A helical minibinder against Murdochiella chorismate mutase

The target was chorismate mutase from Murdochiella, possibly a single domain of the full protein. Enzymes of this family convert chorismate to prephenate on the route to phenylalanine and tyrosine.

Target sequence: MAENTENAKMNENKADTMDLPSSPETLNAMRRQIDAIDRQMARLFEERMQISRAIGEWKKATGKPVRDEKREAEMLDSHSQWLTDISLRESYRTFLQGILELSRNVQHHDLDEAHPNDEGECP

Starting sequence of the 67-residue minibinder: SNLAGMTEEEINEEVDRGLELFRAIYERMVAAPGGSKAARKKRRRAAKALSIIERVMEERRRRAAAQ

Co-folded model of the target and the binder:
Amino acid sequence: MAENTENAKMNENKADTMDLPSSPETLNAMRRQIDAIDRQMARLFEERMQISRAIGEWKKATGKPVRDEKREAEMLDSHSQWLTDISLRESYRTFLQGILELSRNVQHHDLDEAHPNDEGECP
Amino acid sequence: SNLAGMTEEEINEEVDRGLELFRAIYERMVAAPGGSKAARKKRRRAAKALSIIERVMEERRRRAAAQ
């Protein structure tokens, strides 16, 4: 399509060139790219929260508190530095704060879930 | 931060190594002796955690095999 120097208007196009930012096909391609990224983010989010649940079980089974407040502050600082786009670091820090809150919530979810397996069936 | 500069494959290997460590820890906790209510509860919690970790490891293997 267009703009391959060719748009309808101005027009002609070499197929999905960067000259075609407004075509429906370009918009759909951009949406598919975001969806693909969001699918990976969702997979990683779920994996991270499952690991957080396992950590919560470990804390309760051993009775040992983890020093979360210091660790969390270190994570906010060090993990935001992984971003090469400095303008995004503060937003990512806010994102991480939400993740850490959710992680603490799943670590506390273990009592009275009334699951058949809460009684340590197999070992 | 010790993950900075690693490739995606190296990061995945580090994650899998950590899951193996967790699995080993929880297996030992599940096998711990004791008949008290507290000991049984600790084993139940460890068994729950082990199940979670094994499911994560299985999903990761399936995903790697599909690539």

The site lay mainly along a helical stretch of the target. It ran from the polar Arg43, Glu46, Glu47 and Gln50, through a hydrophobic patch of Ile51, Ala54, Ile55 and Trp58 bordered by Arg53 and Glu57, to Lys60 and Ala61. The starting binder laid Leu19, Phe22, Tyr26 and Met29 of its first helix on the patch. Its second helix followed the length of the site, and its loop residue Leu3 rested on the target's Trp82.

All structures and effects on binding described here were computed by a structure prediction model, not measured in a laboratory. Each trial applied substitutions chosen by a script to the best design so far, called the incumbent.

Trial 1 changed Arg63 to Glu, near the end of the binder's second helix, and computed binding went down. The arginine had formed a salt bridge with the target's Glu47 while lying against the like-charged Arg43. The variant could not be placed reliably on the target. Reversing the charge plausibly cost more at Glu47 than it recovered at Arg43, and the starting design stayed.

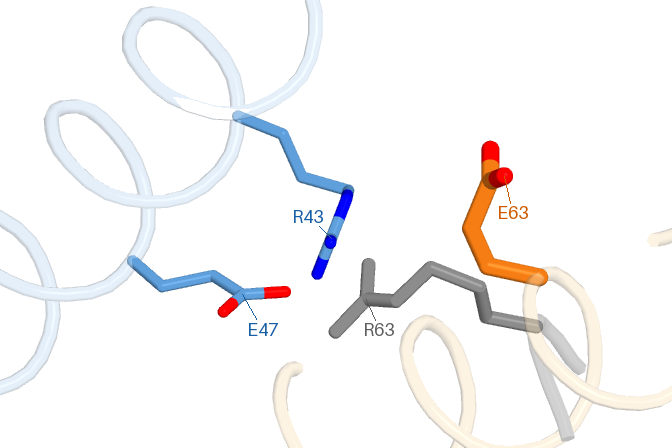
Binder Arg63 to Glu beside target Arg43 and Glu47, with the old side chain in gray, the new one in orange and target residues in blue. In every panel, a dashed line is a polar contact in that particular model; the text follows the consensus of the predictions, so the two can differ.

In trial 2, Tyr26 to Phe in the first helix came out far ahead in the prediction. The tyrosine had rested on the target's Ala54 and Trp58 and made a hydrogen bond to the backbone of Ala54. Phenylalanine kept the packing and gave up the bond. A buried hydroxyl must shed its water, and this one may not have been repaid for doing so. The variant became the incumbent.

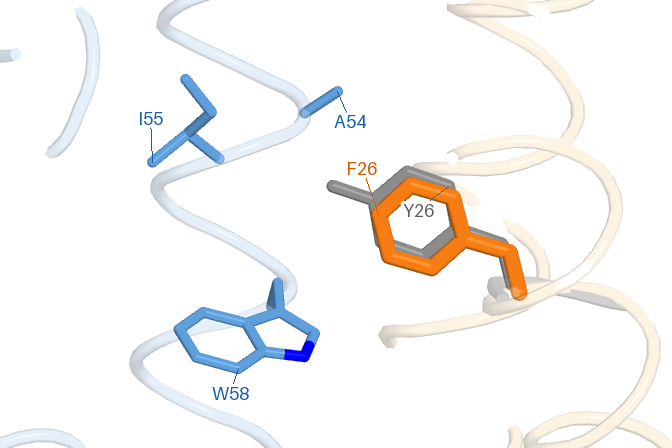
Binder Tyr26 to Phe, with target Ala54, Ile55 and Trp58.

Trial 3 combined Phe26 to Trp, Ala49 to Val and Arg63 to Glu, and computed binding fell steeply. No dependable bound arrangement emerged. The binder's Phe26 and Ala49 had both met the target's Ala54, so enlarging them may have crowded the middle of the interface. The charge reversal had already been unfavorable alone, and the loss could not be divided among the three.

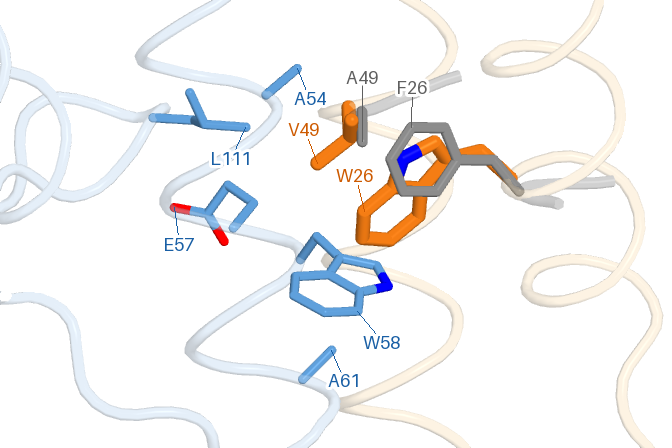
Binder Phe26 to Trp and Ala49 to Val, with target Ala54, Glu57, Trp58 and Ala61.

Leu19 to Met and Arg63 to Lys, paired in trial 4, came out behind in the prediction. Methionine lay on the target's Ile51 as leucine had. Lysine stayed against the target's Arg43 but made no salt bridge to Glu47. Positive charge alone may therefore have been a poor replacement for arginine's longer reach, although an effect of the methionine could not be excluded.

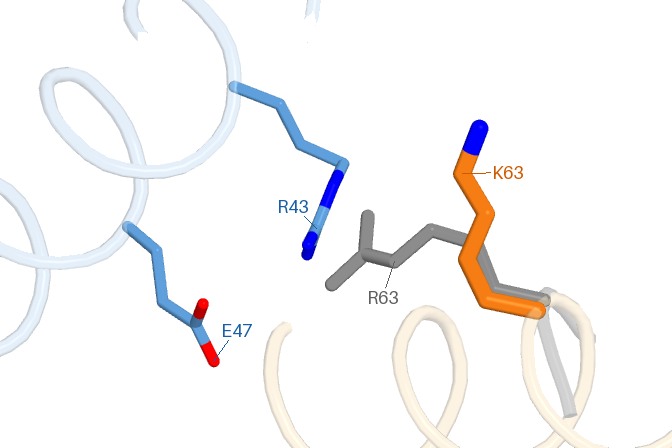
Binder Arg63 to Lys, with target Arg43 and Glu47.

Trial 5, Lys48 to Arg in the second helix, left computed binding about level. Lysine had both leaned on the target's Glu57 and paired with its charge; arginine retained the salt bridge without the packing. Either cation appeared to serve, and the incumbent kept its lysine.

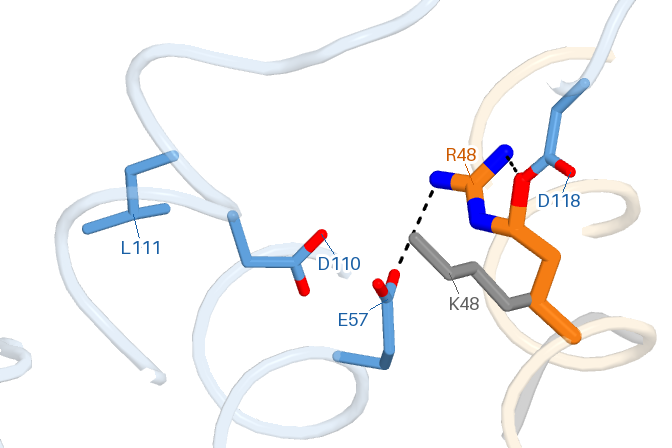
Binder Lys48 to Arg, with target Glu57, Asp110, Leu111 and Asp118.

With Ala49 to Arg in trial 6, computed binding went down sharply. The alanine's methyl group had fitted against the target's Ala54 and Glu57, whereas the variant found no well-defined position. Although a nearby glutamate might have attracted arginine, there was probably too little room for so long a side chain where the helices met.

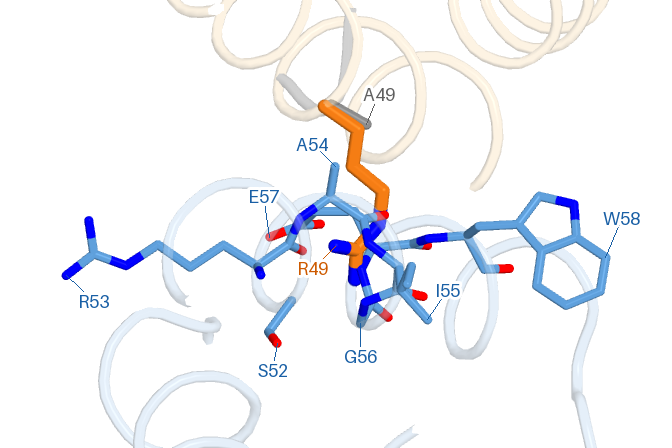
Binder Ala49 to Arg, laid onto the earlier design's pose, with the target stretch from Ser52 to Trp58.

Trial 7 changed Arg45 to Glu, a turn earlier in the same helix, and came out far behind in the prediction. Arginine had bridged to the target's Glu57 while lying across Lys60 and Ala61. Glutamate preserved that packing but set its negative charge beside Glu57. The binder's Lys48 also lost its bridge to Glu57, and Phe26 its contact with the target's Ala54. Complementing Glu57 seemed to matter more than relieving repulsion from Lys60.

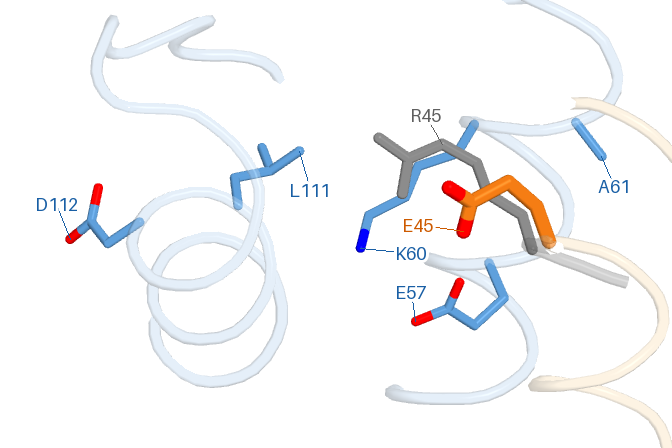
Binder Arg45 to Glu, with target Glu57, Lys60 and Ala61.

Trial 8 paired Arg45 to His with Lys48 to Arg, and computed binding went up. Histidine formed a hydrogen bond to the target's Glu57 and still covered Lys60 and Ala61, while Arg48 lay against Glu57 without a salt bridge. Because Arg48 alone had made little difference, histidine was the likelier source of the gain, perhaps by engaging Glu57 without holding a full positive charge near Lys60. Both substitutions were carried forward, although the binder's Leu19 and Phe26 lost contact with the target's Ile51 and Ala54, respectively.

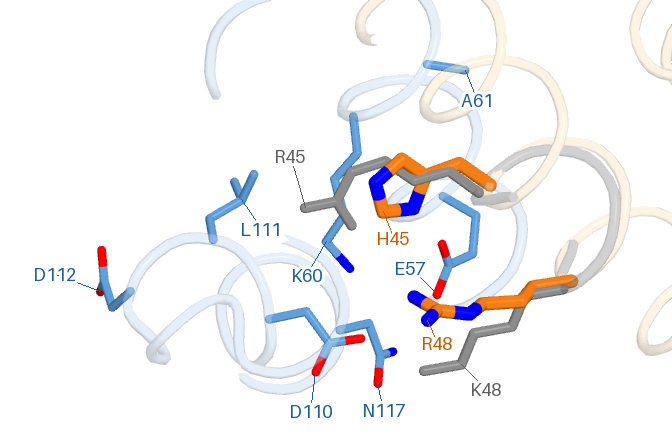
Binder Arg45 to His and Lys48 to Arg, with target Glu57, Lys60 and Ala61.

Ala49 to Gly, in trial 9, came out ahead in the prediction. Without the methyl group, the position only grazed the target's Ala54 and Glu57, but the first helix gained packing: Leu19 on the target's Ile51, Phe22 on Ile55 and Phe26 on Ala54. Glycine usually costs a helix some stability, yet here the space it freed may have let the binder settle more closely. Gly49 joined the incumbent.

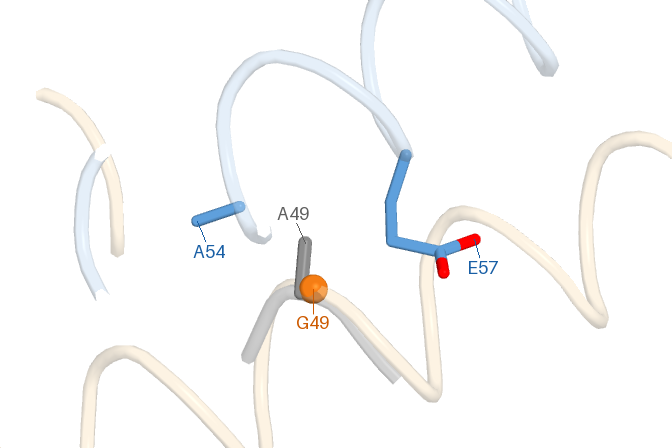
Binder Ala49 to Gly, with target Ala54 and Glu57.

Trial 10 brought together Ala4 to Met, Ile25 to Leu and His45 to Lys, and computed binding dropped. In the loop, methionine packed against the target's Trp82, which alanine had only brushed. In the first helix, Leu25 lost isoleucine's marginal contact with the target's Trp58. Lys45 stayed on Lys60 and Ala61 but lacked the hydrogen bond to Glu57, which now formed a salt bridge with the binder's Arg48. The missing hydrogen bond was a possible cause, though it was not isolated.

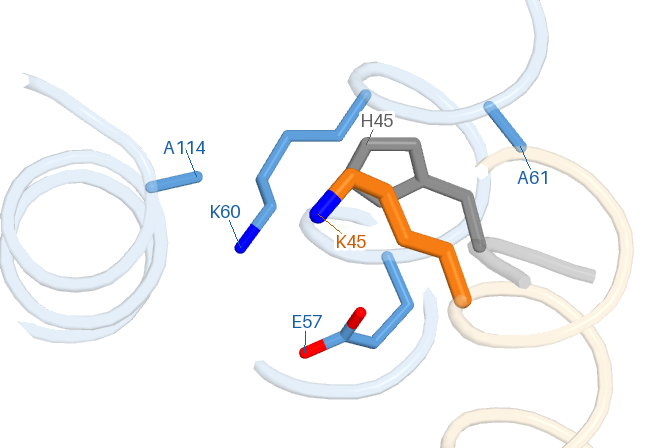
Binder His45 to Lys, with target Glu57, Lys60, Ala61 and Ala114.

In trial 11, Arg62 to Ala left the prediction essentially unchanged. Neither side chain made lasting contact with the target from this part of the second helix, consistent with a position outside the interface. The substitution was not kept.

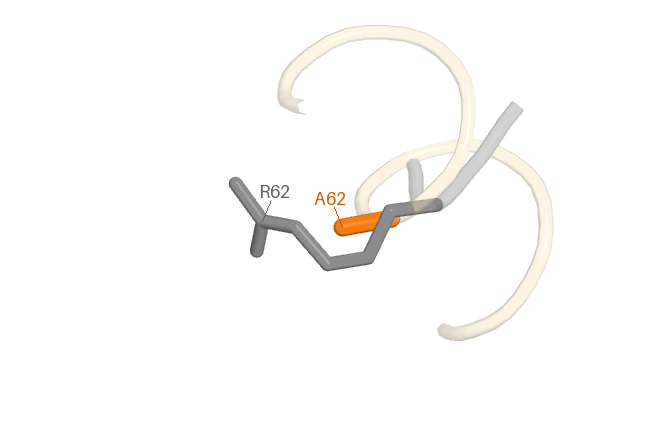
Binder Arg62 to Ala, with no target residue near enough to be drawn.

Trial 12 changed Arg60 to His, and computed binding went down. Histidine still lay against the target's Glu47, but a hydrogen bond replaced the salt bridge, and the binder's Leu19 came away from Ile51. The exchange that had seemed helpful at position 45 thus did not transfer, probably because Glu47 was better served by a long, fully charged partner.

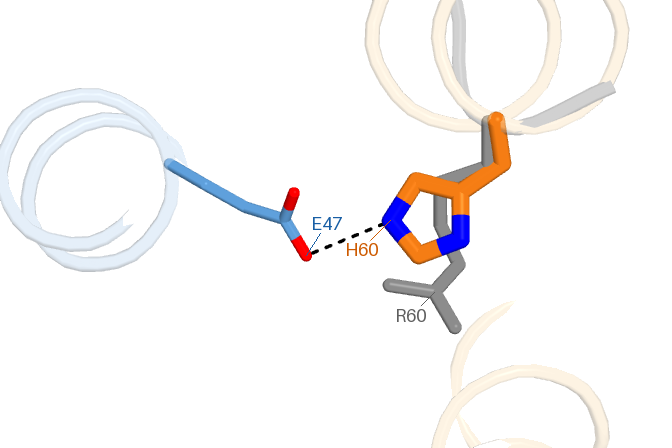
Binder Arg60 to His, with target Glu47.

Gly49 to Met and Ile53 to Val, in trial 13, came out far behind in the prediction. Both positions had faced the target's Ala54, and the variant's placement was too uncertain to assign contacts. Crowding by methionine would have fitted the earlier order at position 49, glycine ahead of alanine and alanine far ahead of arginine. Shortening Ile53 may also have removed useful packing.

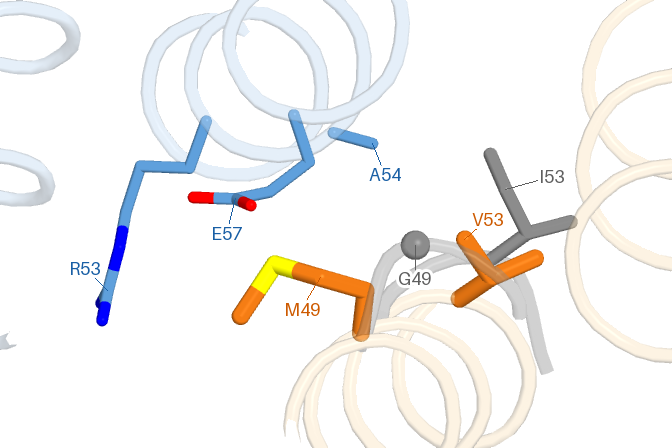
Binder Gly49 to Met and Ile53 to Val, with target Arg53, Ala54 and Glu57.

Trial 14, Ala4 to Glu, made no appreciable difference to computed binding. Glutamate, like alanine, only skimmed the target's Trp82, and its charge presumably remained in solvent at this peripheral loop position. The incumbent retained Ala4.

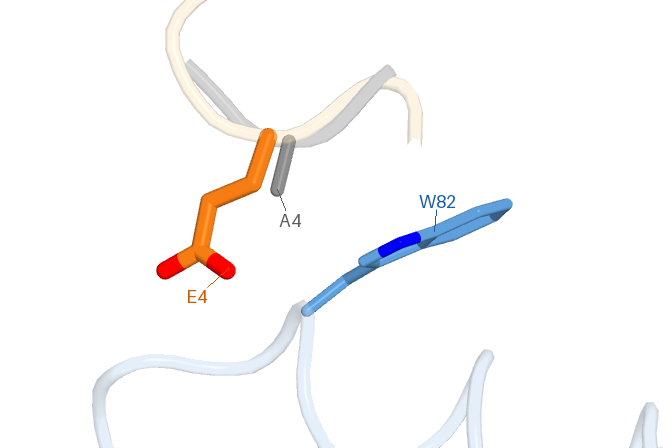
Binder Ala4 to Glu, with target Trp82.

Trial 15 combined Phe26 to Gln, Val56 to Lys and Arg63 to Asp, and computed binding fell a long way. The model settled on no trustworthy complex. The substitutions removed the ring that had lain on the target's Ala54 and Trp58, put a long cation where valine had fitted against Glu47 and Gln50, and turned a salt-bridge partner of Glu47 into an acid. Any of these could have contributed.

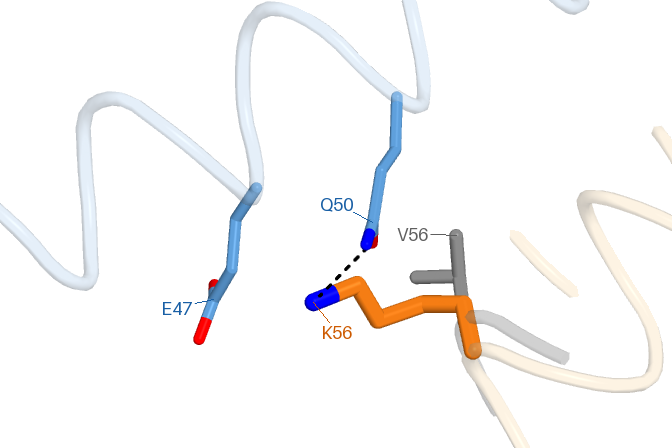
Binder Val56 to Lys, with target Glu47 and Gln50.

In trial 16, Phe22 to Ala, Arg48 to Glu and Ile52 to Val together came out behind in the prediction. Alanine no longer reached the target's Ile55, and the binder's Leu19 lost its hold on Ile51. Glu48 still lay against the target's Glu57, now acid beside acid, while Val52 preserved isoleucine's contacts with Gln50, Arg53 and Ala54. Thinner coverage of the hydrophobic patch and the charge reversal were both plausible costs.

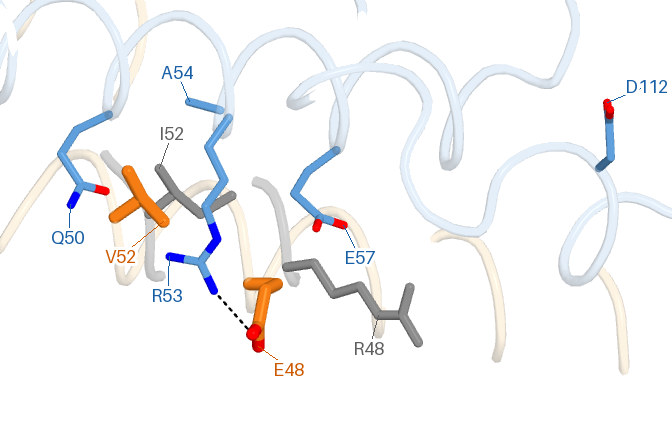
Binder Ile52 to Val and Arg48 to Glu, with target Gln50, Arg53, Ala54 and Glu57.

Phe26 to Leu and Arg48 to Ile, in trial 17, sent computed binding far down. The variant had no reliable docked position, so only the former contacts offered clues. Leucine lacked the flat aromatic face that had met the target's Ala54 and Trp58, and isoleucine offered nothing polar to Glu57. The two effects could not be separated.

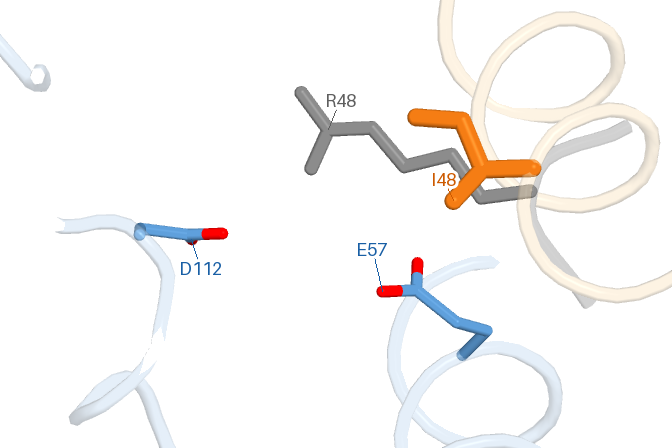
Binder Arg48 to Ile, laid onto the earlier design's pose, with target Glu57 and Asp112.

Trial 18 changed Phe26 to Tyr and His45 to Leu, and the variant finished far behind in the prediction. Tyrosine packed against the target's Ala54 and Trp58 and hydrogen-bonded to their backbone. Leucine covered Lys60 and Ala61 but could not bond to Glu57. The result agreed with trial 2 in suggesting that the hydroxyl was a liability despite its hydrogen bonds, though leucine may have added to the loss.

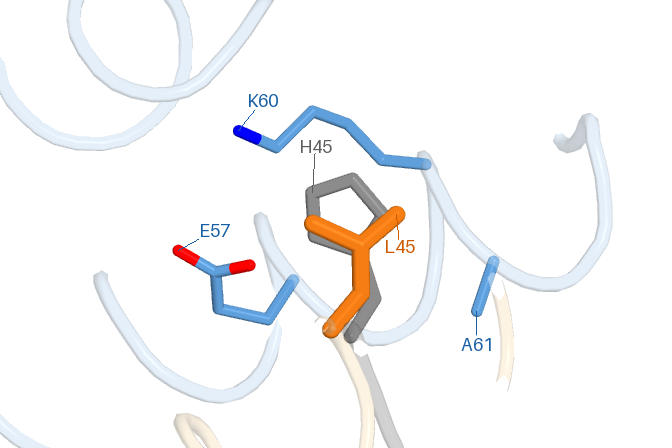
Binder His45 to Leu, with target Glu57, Lys60 and Ala61.

Trial 19 combined Ile11 to Leu, Phe22 to Met and Glu59 to Lys, and computed binding rose. Position 11 in the first helix made no persistent contact before or after. Met22 lay on the target's Ala54, whereas phenylalanine had met Ile55. In the second helix, Lys59 formed a salt bridge with the target's Glu46 where glutamate had lacked a steady partner, and Val56 lost its contact with Glu47. The new ion pair was an appealing explanation, but no substitution was tested alone. All three were kept.

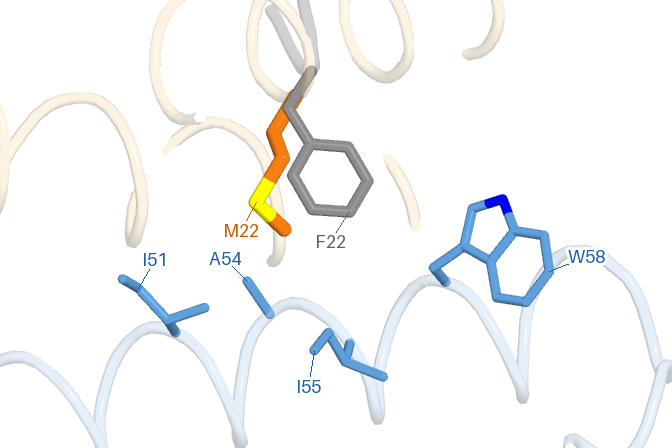
Binder Phe22 to Met, with target Ile51, Ala54, Ile55 and Trp58.

The design from trial 19 was the best overall, with a confidently modelled interface and computed binding far above that of the start. It carried Ile11 to Leu, Phe22 to Met, Tyr26 to Phe, Arg45 to His, Lys48 to Arg, Ala49 to Gly and Glu59 to Lys.

Final sequence: SNLAGMTEEELNEEVDRGLELMRAIFERMVAAPGGSKAARKKRRHAARGLSIIERVMEKRRRRAAAQ

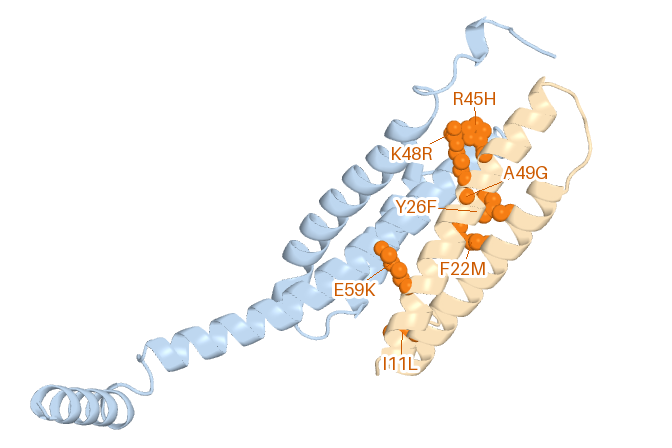
The whole final complex, with the target in pale blue, the binder in pale orange and the side chains that differ from the start as orange spheres.

Against this target, the predictions favored a close, nonpolar fit around Ala54 and Trp58. The clearest preferences in the binder were phenylalanine at position 26 and the smallest possible residue, glycine, at position 49. Leu19, Met22, Met29, Ile52, Ile53 and Val56 supplied the surrounding packing, and Leu3 reached the target's Trp82, though none of these was varied alone.

On either side of that core, the predictions favored partners for the target's glutamates: histidine at binder position 45 and arginine or lysine at 48 for Glu57, arginines at 60 and 63 for Glu47 and, less certainly, lysine at 59 for Glu46. They disfavored tyrosine at 26, bulk at 49, acids at 45 or 63, and histidine at 60. Other replacements for Phe26 also fared poorly, but were seen only alongside further substitutions. Single changes at positions 4 and 62, at or beyond the edge of the interface, mattered little to computed binding.